Interviewer: Put the two chains in front of us before we discuss any residue.

Designer: The target is a cysteine peptidase family C39 domain-containing protein from Flavobacterium, possibly one domain of a longer protein.

Target sequence: MINNVLMKYIVEAEQPSDGGLESLLKIIKFYNGTSSINDLNYLIQKNYPKSSFKLLIEAAKNNGLIAVHCKEVTINDVIEYNQPLLIKFFGQRGDIHFVFFKSFSALDGFHIWDSRKGYYSLTKENFKQLWHNNDCIAFVSD

The binder is a minibinder of 73 residues.

Starting binder: MTPEERFSKPQVFKTAKGLVQFDYPGGTAPIPQLRRLYRFAYRIFKRLGVSEEDLERLREFFAYLIERSRKAQ

Interviewer: Where does the binder sit?

Designer: On the target, the site combines strand residues Ile66 to Lys71, Leu85, Cys136, Ala138 and Val140 with helix residues such as Tyr31, Asp77, Glu80 and Tyr81, plus nearby loops. Greasy surface lies next to acidic groups. The binder brings a strand (around residues 19 to 24), a loop and a long helix (around 33 to 48). In the starting model, binder Phe40 packs among target Cys70, Val73, Tyr81 and Ala138, while binder Arg43 and Arg47 form salt bridges with target Asp77. Every structure and every binding outcome we discuss is a computer prediction, not a laboratory measurement.

Interviewer: Start with p.Gln33Met, at the head of the binder's helix. Does this variant enhance predicted binding of the binder to the target?

Designer: In the template, Gln33 packs on target Tyr31 and Val140 and hydrogen-bonds to Ser141, including its backbone. No, binding is predicted to be much reduced, and the template stays. The model finds no reliable placement for the mutant, so there are no new contacts to compare. Methionine can't replace glutamine's hydrogen bonds, which may be part of the problem.

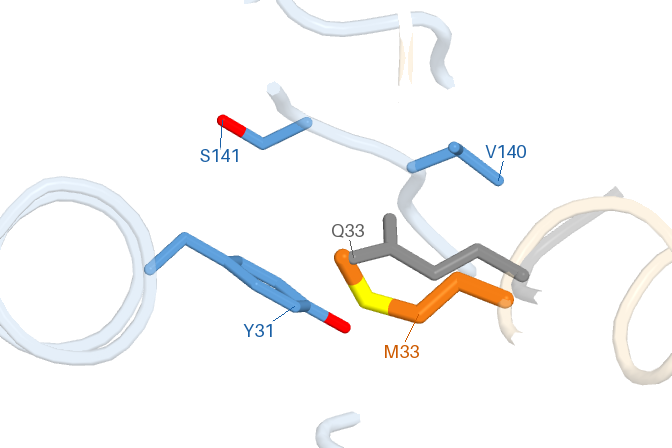
Close-up of p.Gln33Met, with the old side chain in gray, the new one in orange and target residues Tyr31, Val140 and Ser141 in blue. Each close-up shows one of several predicted models, with close polar atoms joined by dashes; only those that persist from model to model count as bonds in the text.

Interviewer: One position along is p.Leu34Ala. Does that variant bind the target more tightly than the template does?

Designer: Leu34 packs on target Val140. No, the prediction is far less tight binding, and the template is unchanged. Again the model doesn't settle on a trustworthy pose. Alanine is much smaller, so lost greasy contact is a plausible cause.

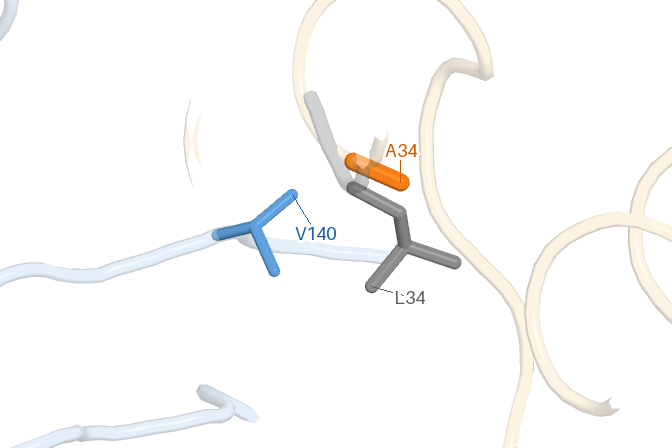
Close-up of p.Leu34Ala, with target residue Val140.

Interviewer: Now a substitution that keeps the charge, p.Arg36Lys. Does the binder bind the target more or less avidly?

Designer: Arg36 lies over target Tyr81 and Gln83. Less avidly, by the prediction, so the template stays. Lys36 still packs on both residues, so the listed contacts don't explain the loss. Perhaps arginine's broader, flatter end group covers them better.

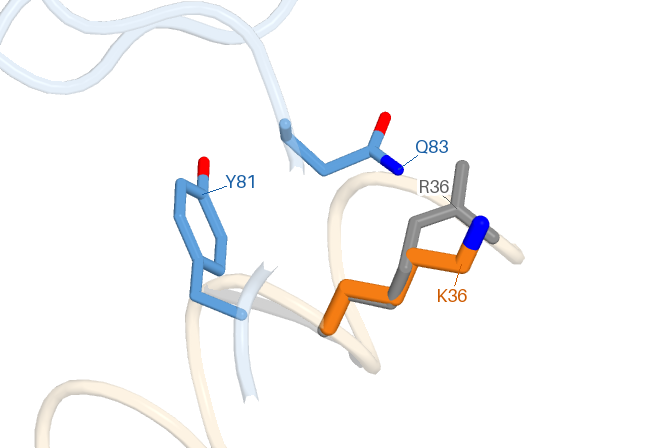
Close-up of p.Arg36Lys, with target residues Tyr81 and Gln83.

Interviewer: Back to position 33, this time with an aromatic ring: p.Gln33Tyr. Does it confer improved recognition of the target?

Designer: The template is still the starting design, with Gln33 against Tyr31 and Val140 and bonded to Ser141. No, predicted recognition worsens, and the substitution is dropped. Tyr33 keeps the packing and adds target Gln83, and binder Arg43 gains a salt bridge with Glu80. But the hydrogen bonds to Ser141 go, as does Leu34's packing on Val140. Those losses probably outweigh the gains.

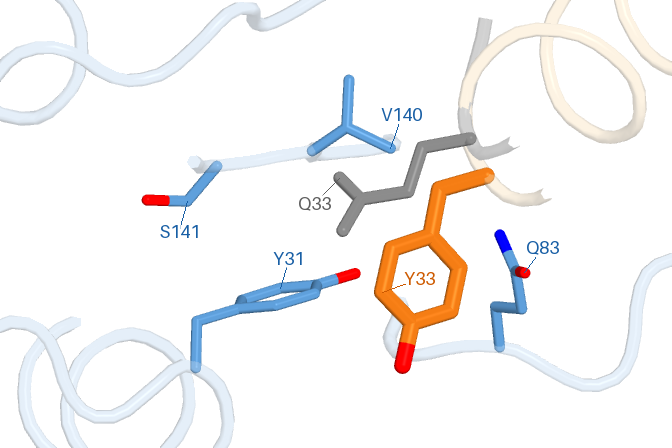
Close-up of p.Gln33Tyr, with target residues Tyr31, Gln83, Val140 and Ser141.

Interviewer: And something small and polar there? Tell me if p.Gln33Ser compromises predicted binding.

Designer: It replaces the same Gln33, with the same contacts to Tyr31, Val140 and Ser141. Yes, binding is predicted to be compromised, and the template stands. Ser33 only grazes Val140, though binder Pro30 now packs on target Asp142. Serine is polar but probably too short to do glutamine's job.

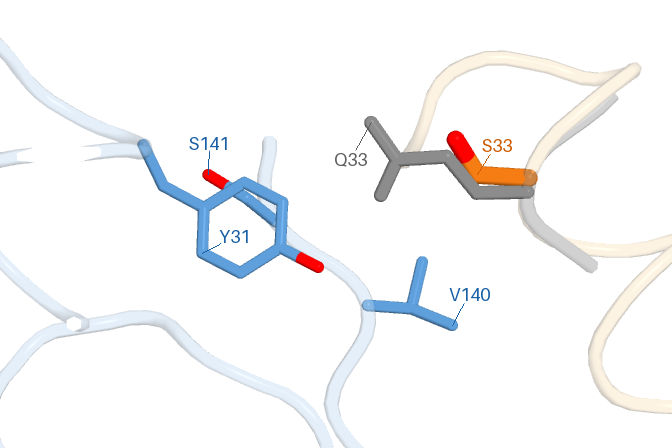
Close-up of p.Gln33Ser, with target residues Tyr31, Val140 and Ser141.

Interviewer: Let's move to the binder's third helix. I'd welcome your opinion on whether p.Lys71Ala pushes the predicted affinity up or down.

Designer: This is the binder's own Lys71, not the target's, and it has no steady contact with the target. Neither direction, according to the prediction, so the template is kept. Ala71 has no steady contact either, which fits a position away from the interface.

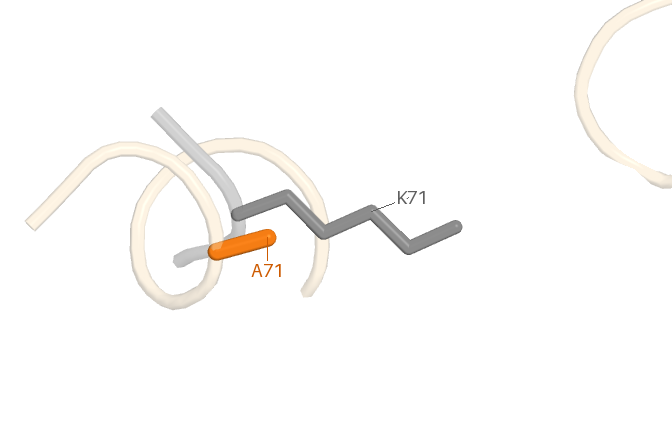
Close-up of p.Lys71Ala, where no target residue is close enough to be drawn.

Interviewer: Next is p.Leu19Lys, at the start of the binder's strand. Does the variant enhance predicted binding?

Designer: Leu19 has no steady target contact. Yes, binding is predicted to improve, and p.Leu19Lys joins the template. Yet Lys19 touches nothing steadily, and binder Pro25 even loses its packing on target Ile66. The contacts don't explain this gain.

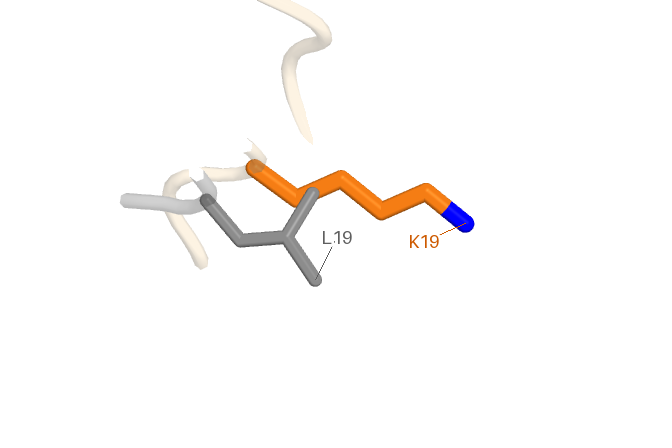
Close-up of p.Leu19Lys, where no target residue is close enough to be drawn.

Interviewer: With Lys19 in place, p.Gln33Met gets a second hearing. Does it now bind more tightly than the template?

Designer: Gln33 still packs on Tyr31 and Val140 and hydrogen-bonds to Ser141. No, less tightly, the model predicts, and the template keeps its glutamine. This time the mutant has a readable pose: Met33 retains the packing but loses the hydrogen bonds. Elsewhere, binder Leu37 gains Tyr81 while Thr28 loses a backbone hydrogen bond to Asp142. Greasy contact alone seems not to be enough here.

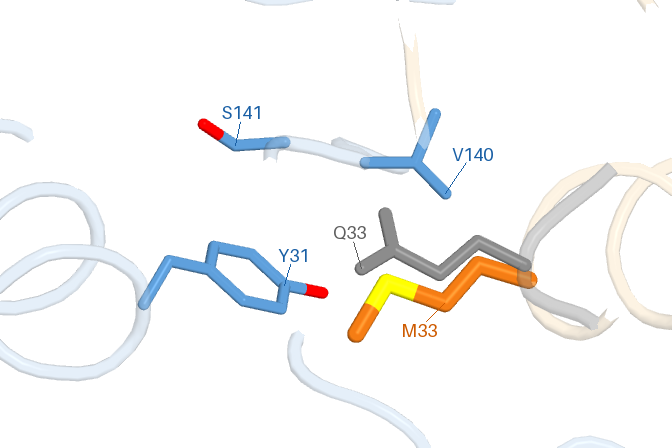
Close-up of p.Gln33Met in the Lys19 template, with target residues Tyr31, Val140 and Ser141.

Interviewer: Deeper in the helix, take p.Phe40Val. Is the binder predicted to bind more or less avidly?

Designer: Phe40 packs on target Cys70, Val73, Asp77, Tyr81 and Cys136. Far less avidly, by the prediction, and the template is unchanged. The mutant has no dependable pose. Valine is greasy too, but smaller and without a ring, so it probably fills this pocket poorly.

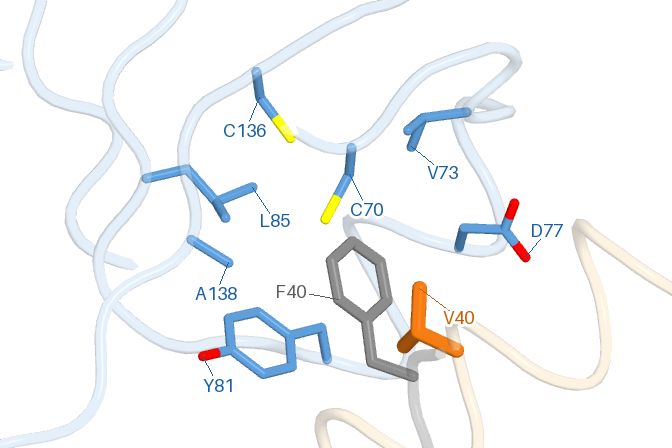
Close-up of p.Phe40Val, with target residues Cys70, Val73, Asp77, Tyr81, Leu85, Cys136 and Ala138.

Interviewer: Now p.Asp23Ala, in the strand. Does it confer improved recognition?

Designer: Asp23 packs on target Lys61 and forms a salt bridge with it. Yes, predicted recognition improves by a large margin, and the template now carries p.Leu19Lys/p.Asp23Ala. Ala23 itself merely brushes Ala67 and Val68. Around it, binder Val20 and Gln21 gain hydrogen bonds to the target's Lys71, and Gln21 packs on Cys70. Contacts from Lys17 to Glu72, Phe22 to Val68 and Thr28 to Asp142 are lost. Removing the charge may free the strand to settle differently against the target.

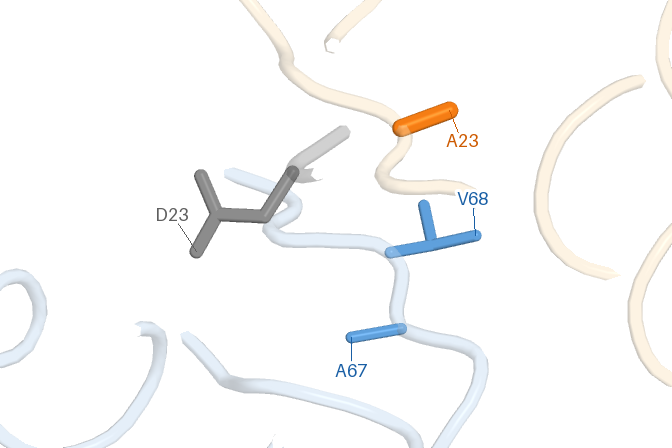
Close-up of p.Asp23Ala, the old binder laid onto the new pose, with target residues Ala67 and Val68.

Interviewer: Phe22 is next door. Tell me if p.Phe22Tyr compromises predicted binding.

Designer: In the new template, Phe22 packs on target His69 and pairs with it backbone to backbone. No, binding is predicted to stay about the same, and the template keeps Phe22. Tyr22 retains both contacts, which fits the small change: one aromatic ring for another.

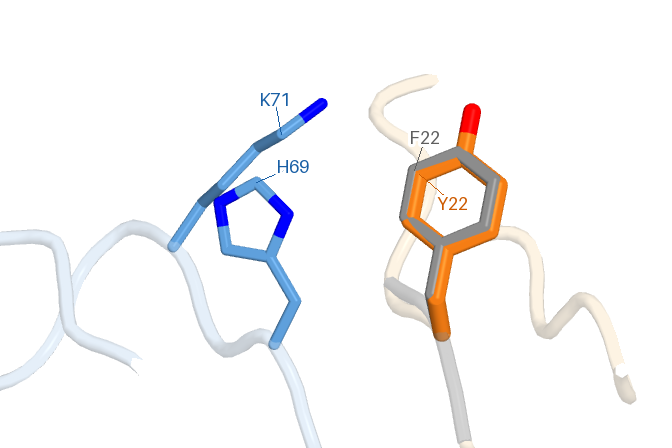
Close-up of p.Phe22Tyr, with target residues His69 and Lys71.

Interviewer: A charged side chain is a bolder test. Does p.Phe22Arg push the predicted affinity up or down?

Designer: It replaces the same Phe22, packed on and paired with His69. Neither direction, it seems from the prediction, so the template stays. Arg22 keeps the backbone pairing but not the packing. Val20's hydrogen bond to target Lys71 and Phe40's packing on Val73 also drop out. The side chain at 22 may matter less than the backbone pairing.

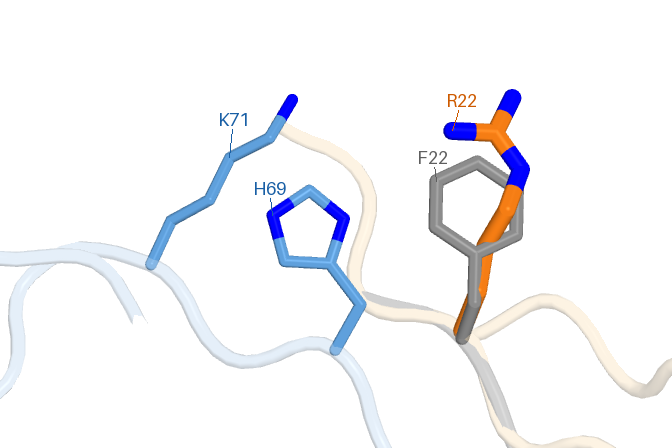
Close-up of p.Phe22Arg, with target residues His69 and Lys71.

Interviewer: Return to 23 with p.Ala23Val. Does this variant enhance predicted binding?

Designer: Ala23 only brushes target Ala67 and Val68. No, predicted binding is essentially unaltered, and alanine stays. Val23 packs on Val68, but binder Phe22 loses its packing on His69 and Leu34 its packing on Ile66. Gains and losses may cancel.

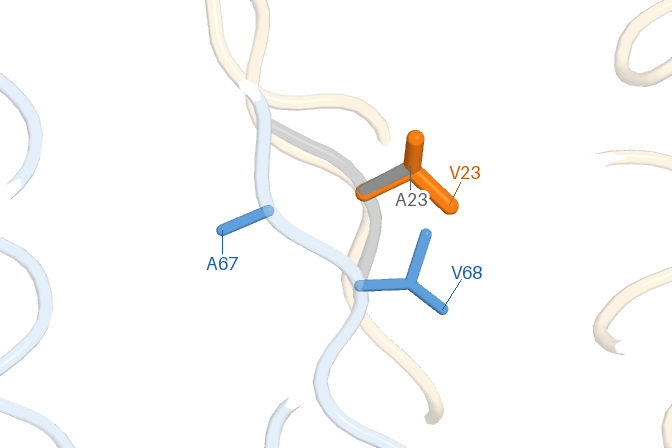
Close-up of p.Ala23Val, with target residues Ala67 and Val68.

Interviewer: Then p.Tyr24Glu, at the end of the strand. Does it bind more tightly than the template?

Designer: Tyr24 packs on target Ile57 and Ala67 and pairs with Ala67 through the backbone. No, far less tightly, the model predicts, and the template keeps Tyr24. Glu24 forms a salt bridge with Lys61, but the pairing with Ala67 goes, along with the contacts Val20 and Gln21 make to Cys70 and Lys71. Lys17 returns to Glu72 and Phe22 to Val68. The new charge pair probably can't repay the lost strand contacts.

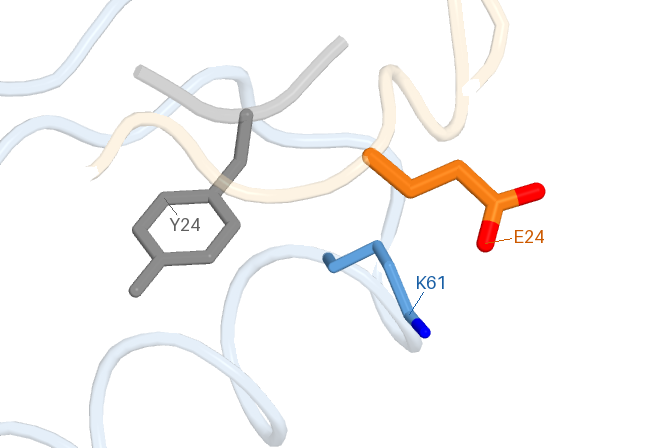
Close-up of p.Tyr24Glu, the old binder laid onto the new pose, with target residue Lys61.

Interviewer: On the helix, p.Ala41Gln offers a longer side chain. More or less avid binding?

Designer: Ala41 just grazes target Val68. Apparently neither; predicted binding looks unchanged, and so does the template. Gln41 packs on Val68 and Cys70, and Phe40 gains Cys70, while Val20's hydrogen bond to Lys71 and Leu34's packing on Ile66 disappear. The extra reach may simply be offset elsewhere.

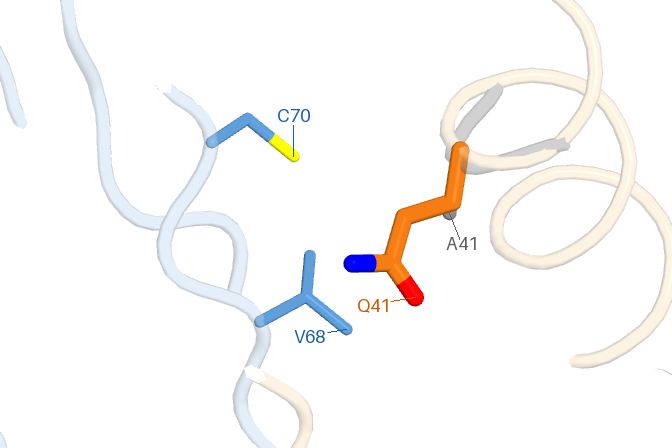
Close-up of p.Ala41Gln, with target residues Val68 and Cys70.

Interviewer: Does p.Phe22Leu confer improved recognition?

Designer: Phe22 still packs on His69 and pairs with its backbone. No; predicted recognition is about the same, and the template stands. Leu22 keeps the pairing without the packing, so the ring seems dispensable.

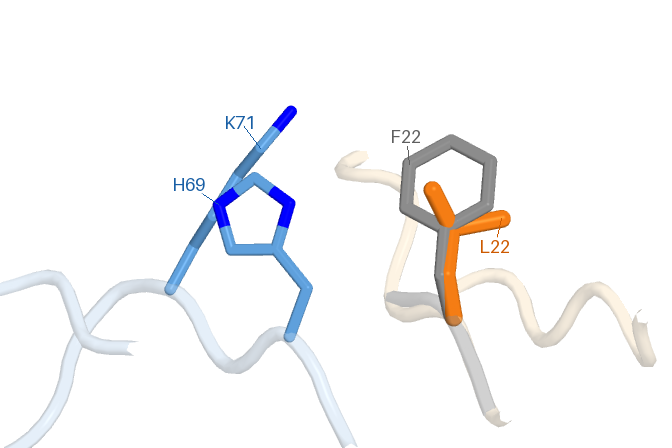
Close-up of p.Phe22Leu, with target residues His69 and Lys71.

Interviewer: And the branched relative, p.Phe22Ile: does it compromise predicted binding?

Designer: The old residue is again Phe22, packed on and paired with His69. No, binding is predicted to be intact, with no gain to carry forward. Ile22 keeps the backbone pairing, though Val20 loses its hydrogen bond to Lys71. This too suggests a tolerant position.

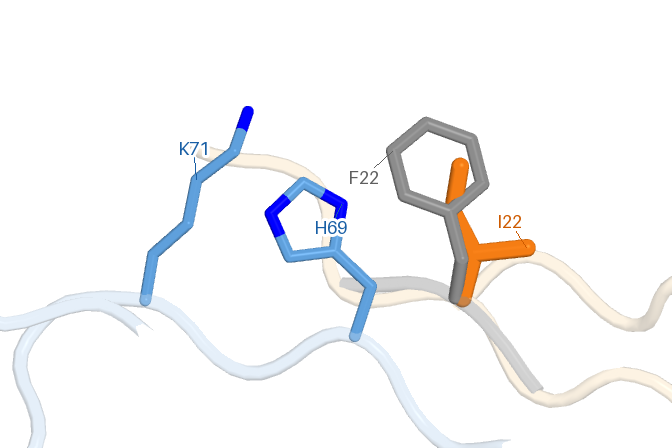
Close-up of p.Phe22Ile, with target residues His69 and Lys71.

Interviewer: So which design stands as the overall best?

Designer: The template with p.Leu19Lys/p.Asp23Ala, predicted to bind far better than the starting design.

Best design: MTPEERFSKPQVFKTAKGKVQFAYPGGTAPIPQLRRLYRFAYRIFKRLGVSEEDLERLREFFAYLIERSRKAQ

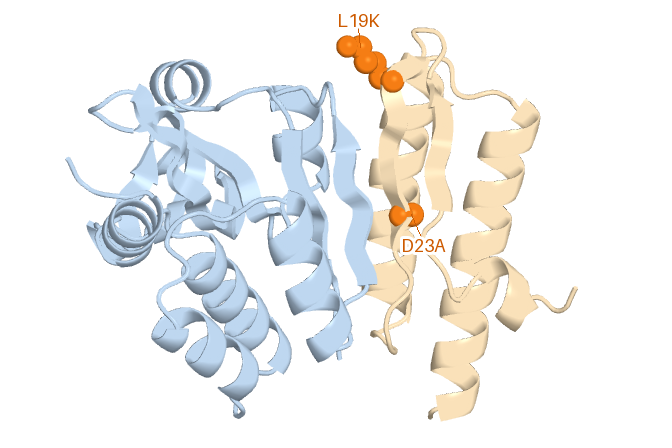
The whole complex, with the target in pale blue, the binder in pale orange and the side chains that differ from the start, Lys19 and Ala23, as orange spheres.

Interviewer: What does this target want from a binder?

Designer: On the helix, the predictions favor a large aromatic at 40, filling the pocket around target Val73, Tyr81, Leu85, Cys136 and Ala138, and a full-sized greasy residue at 34. They favor arginine over lysine at 36, beside Tyr81 and Gln83. At 33, glutamine outdoes methionine, tyrosine and serine. Its hydrogen bonds to Ser141 may be why, though the best model shows only its packing on Tyr31 and Val140. Arg43 and Arg47 face the acidic Glu80 and Asp77, a sensible charge match that no substitution tests.

On the strand, the predictions favor an uncharged residue at 23, where alanine and valine do equally well, and Tyr24 against Ile57 and Ala67. Position 22 accepts aromatic, greasy or charged side chains while its backbone pairs with His69. Position 41 tolerates alanine or glutamine. Lys19 is favored over leucine for reasons the contacts don't show.

What to avoid is shrinking Leu34 or Phe40, or chasing Lys61 with an acid at 23 or 24. In both cases, the model with that salt bridge is predicted to bind much less well than the one with a neutral residue there.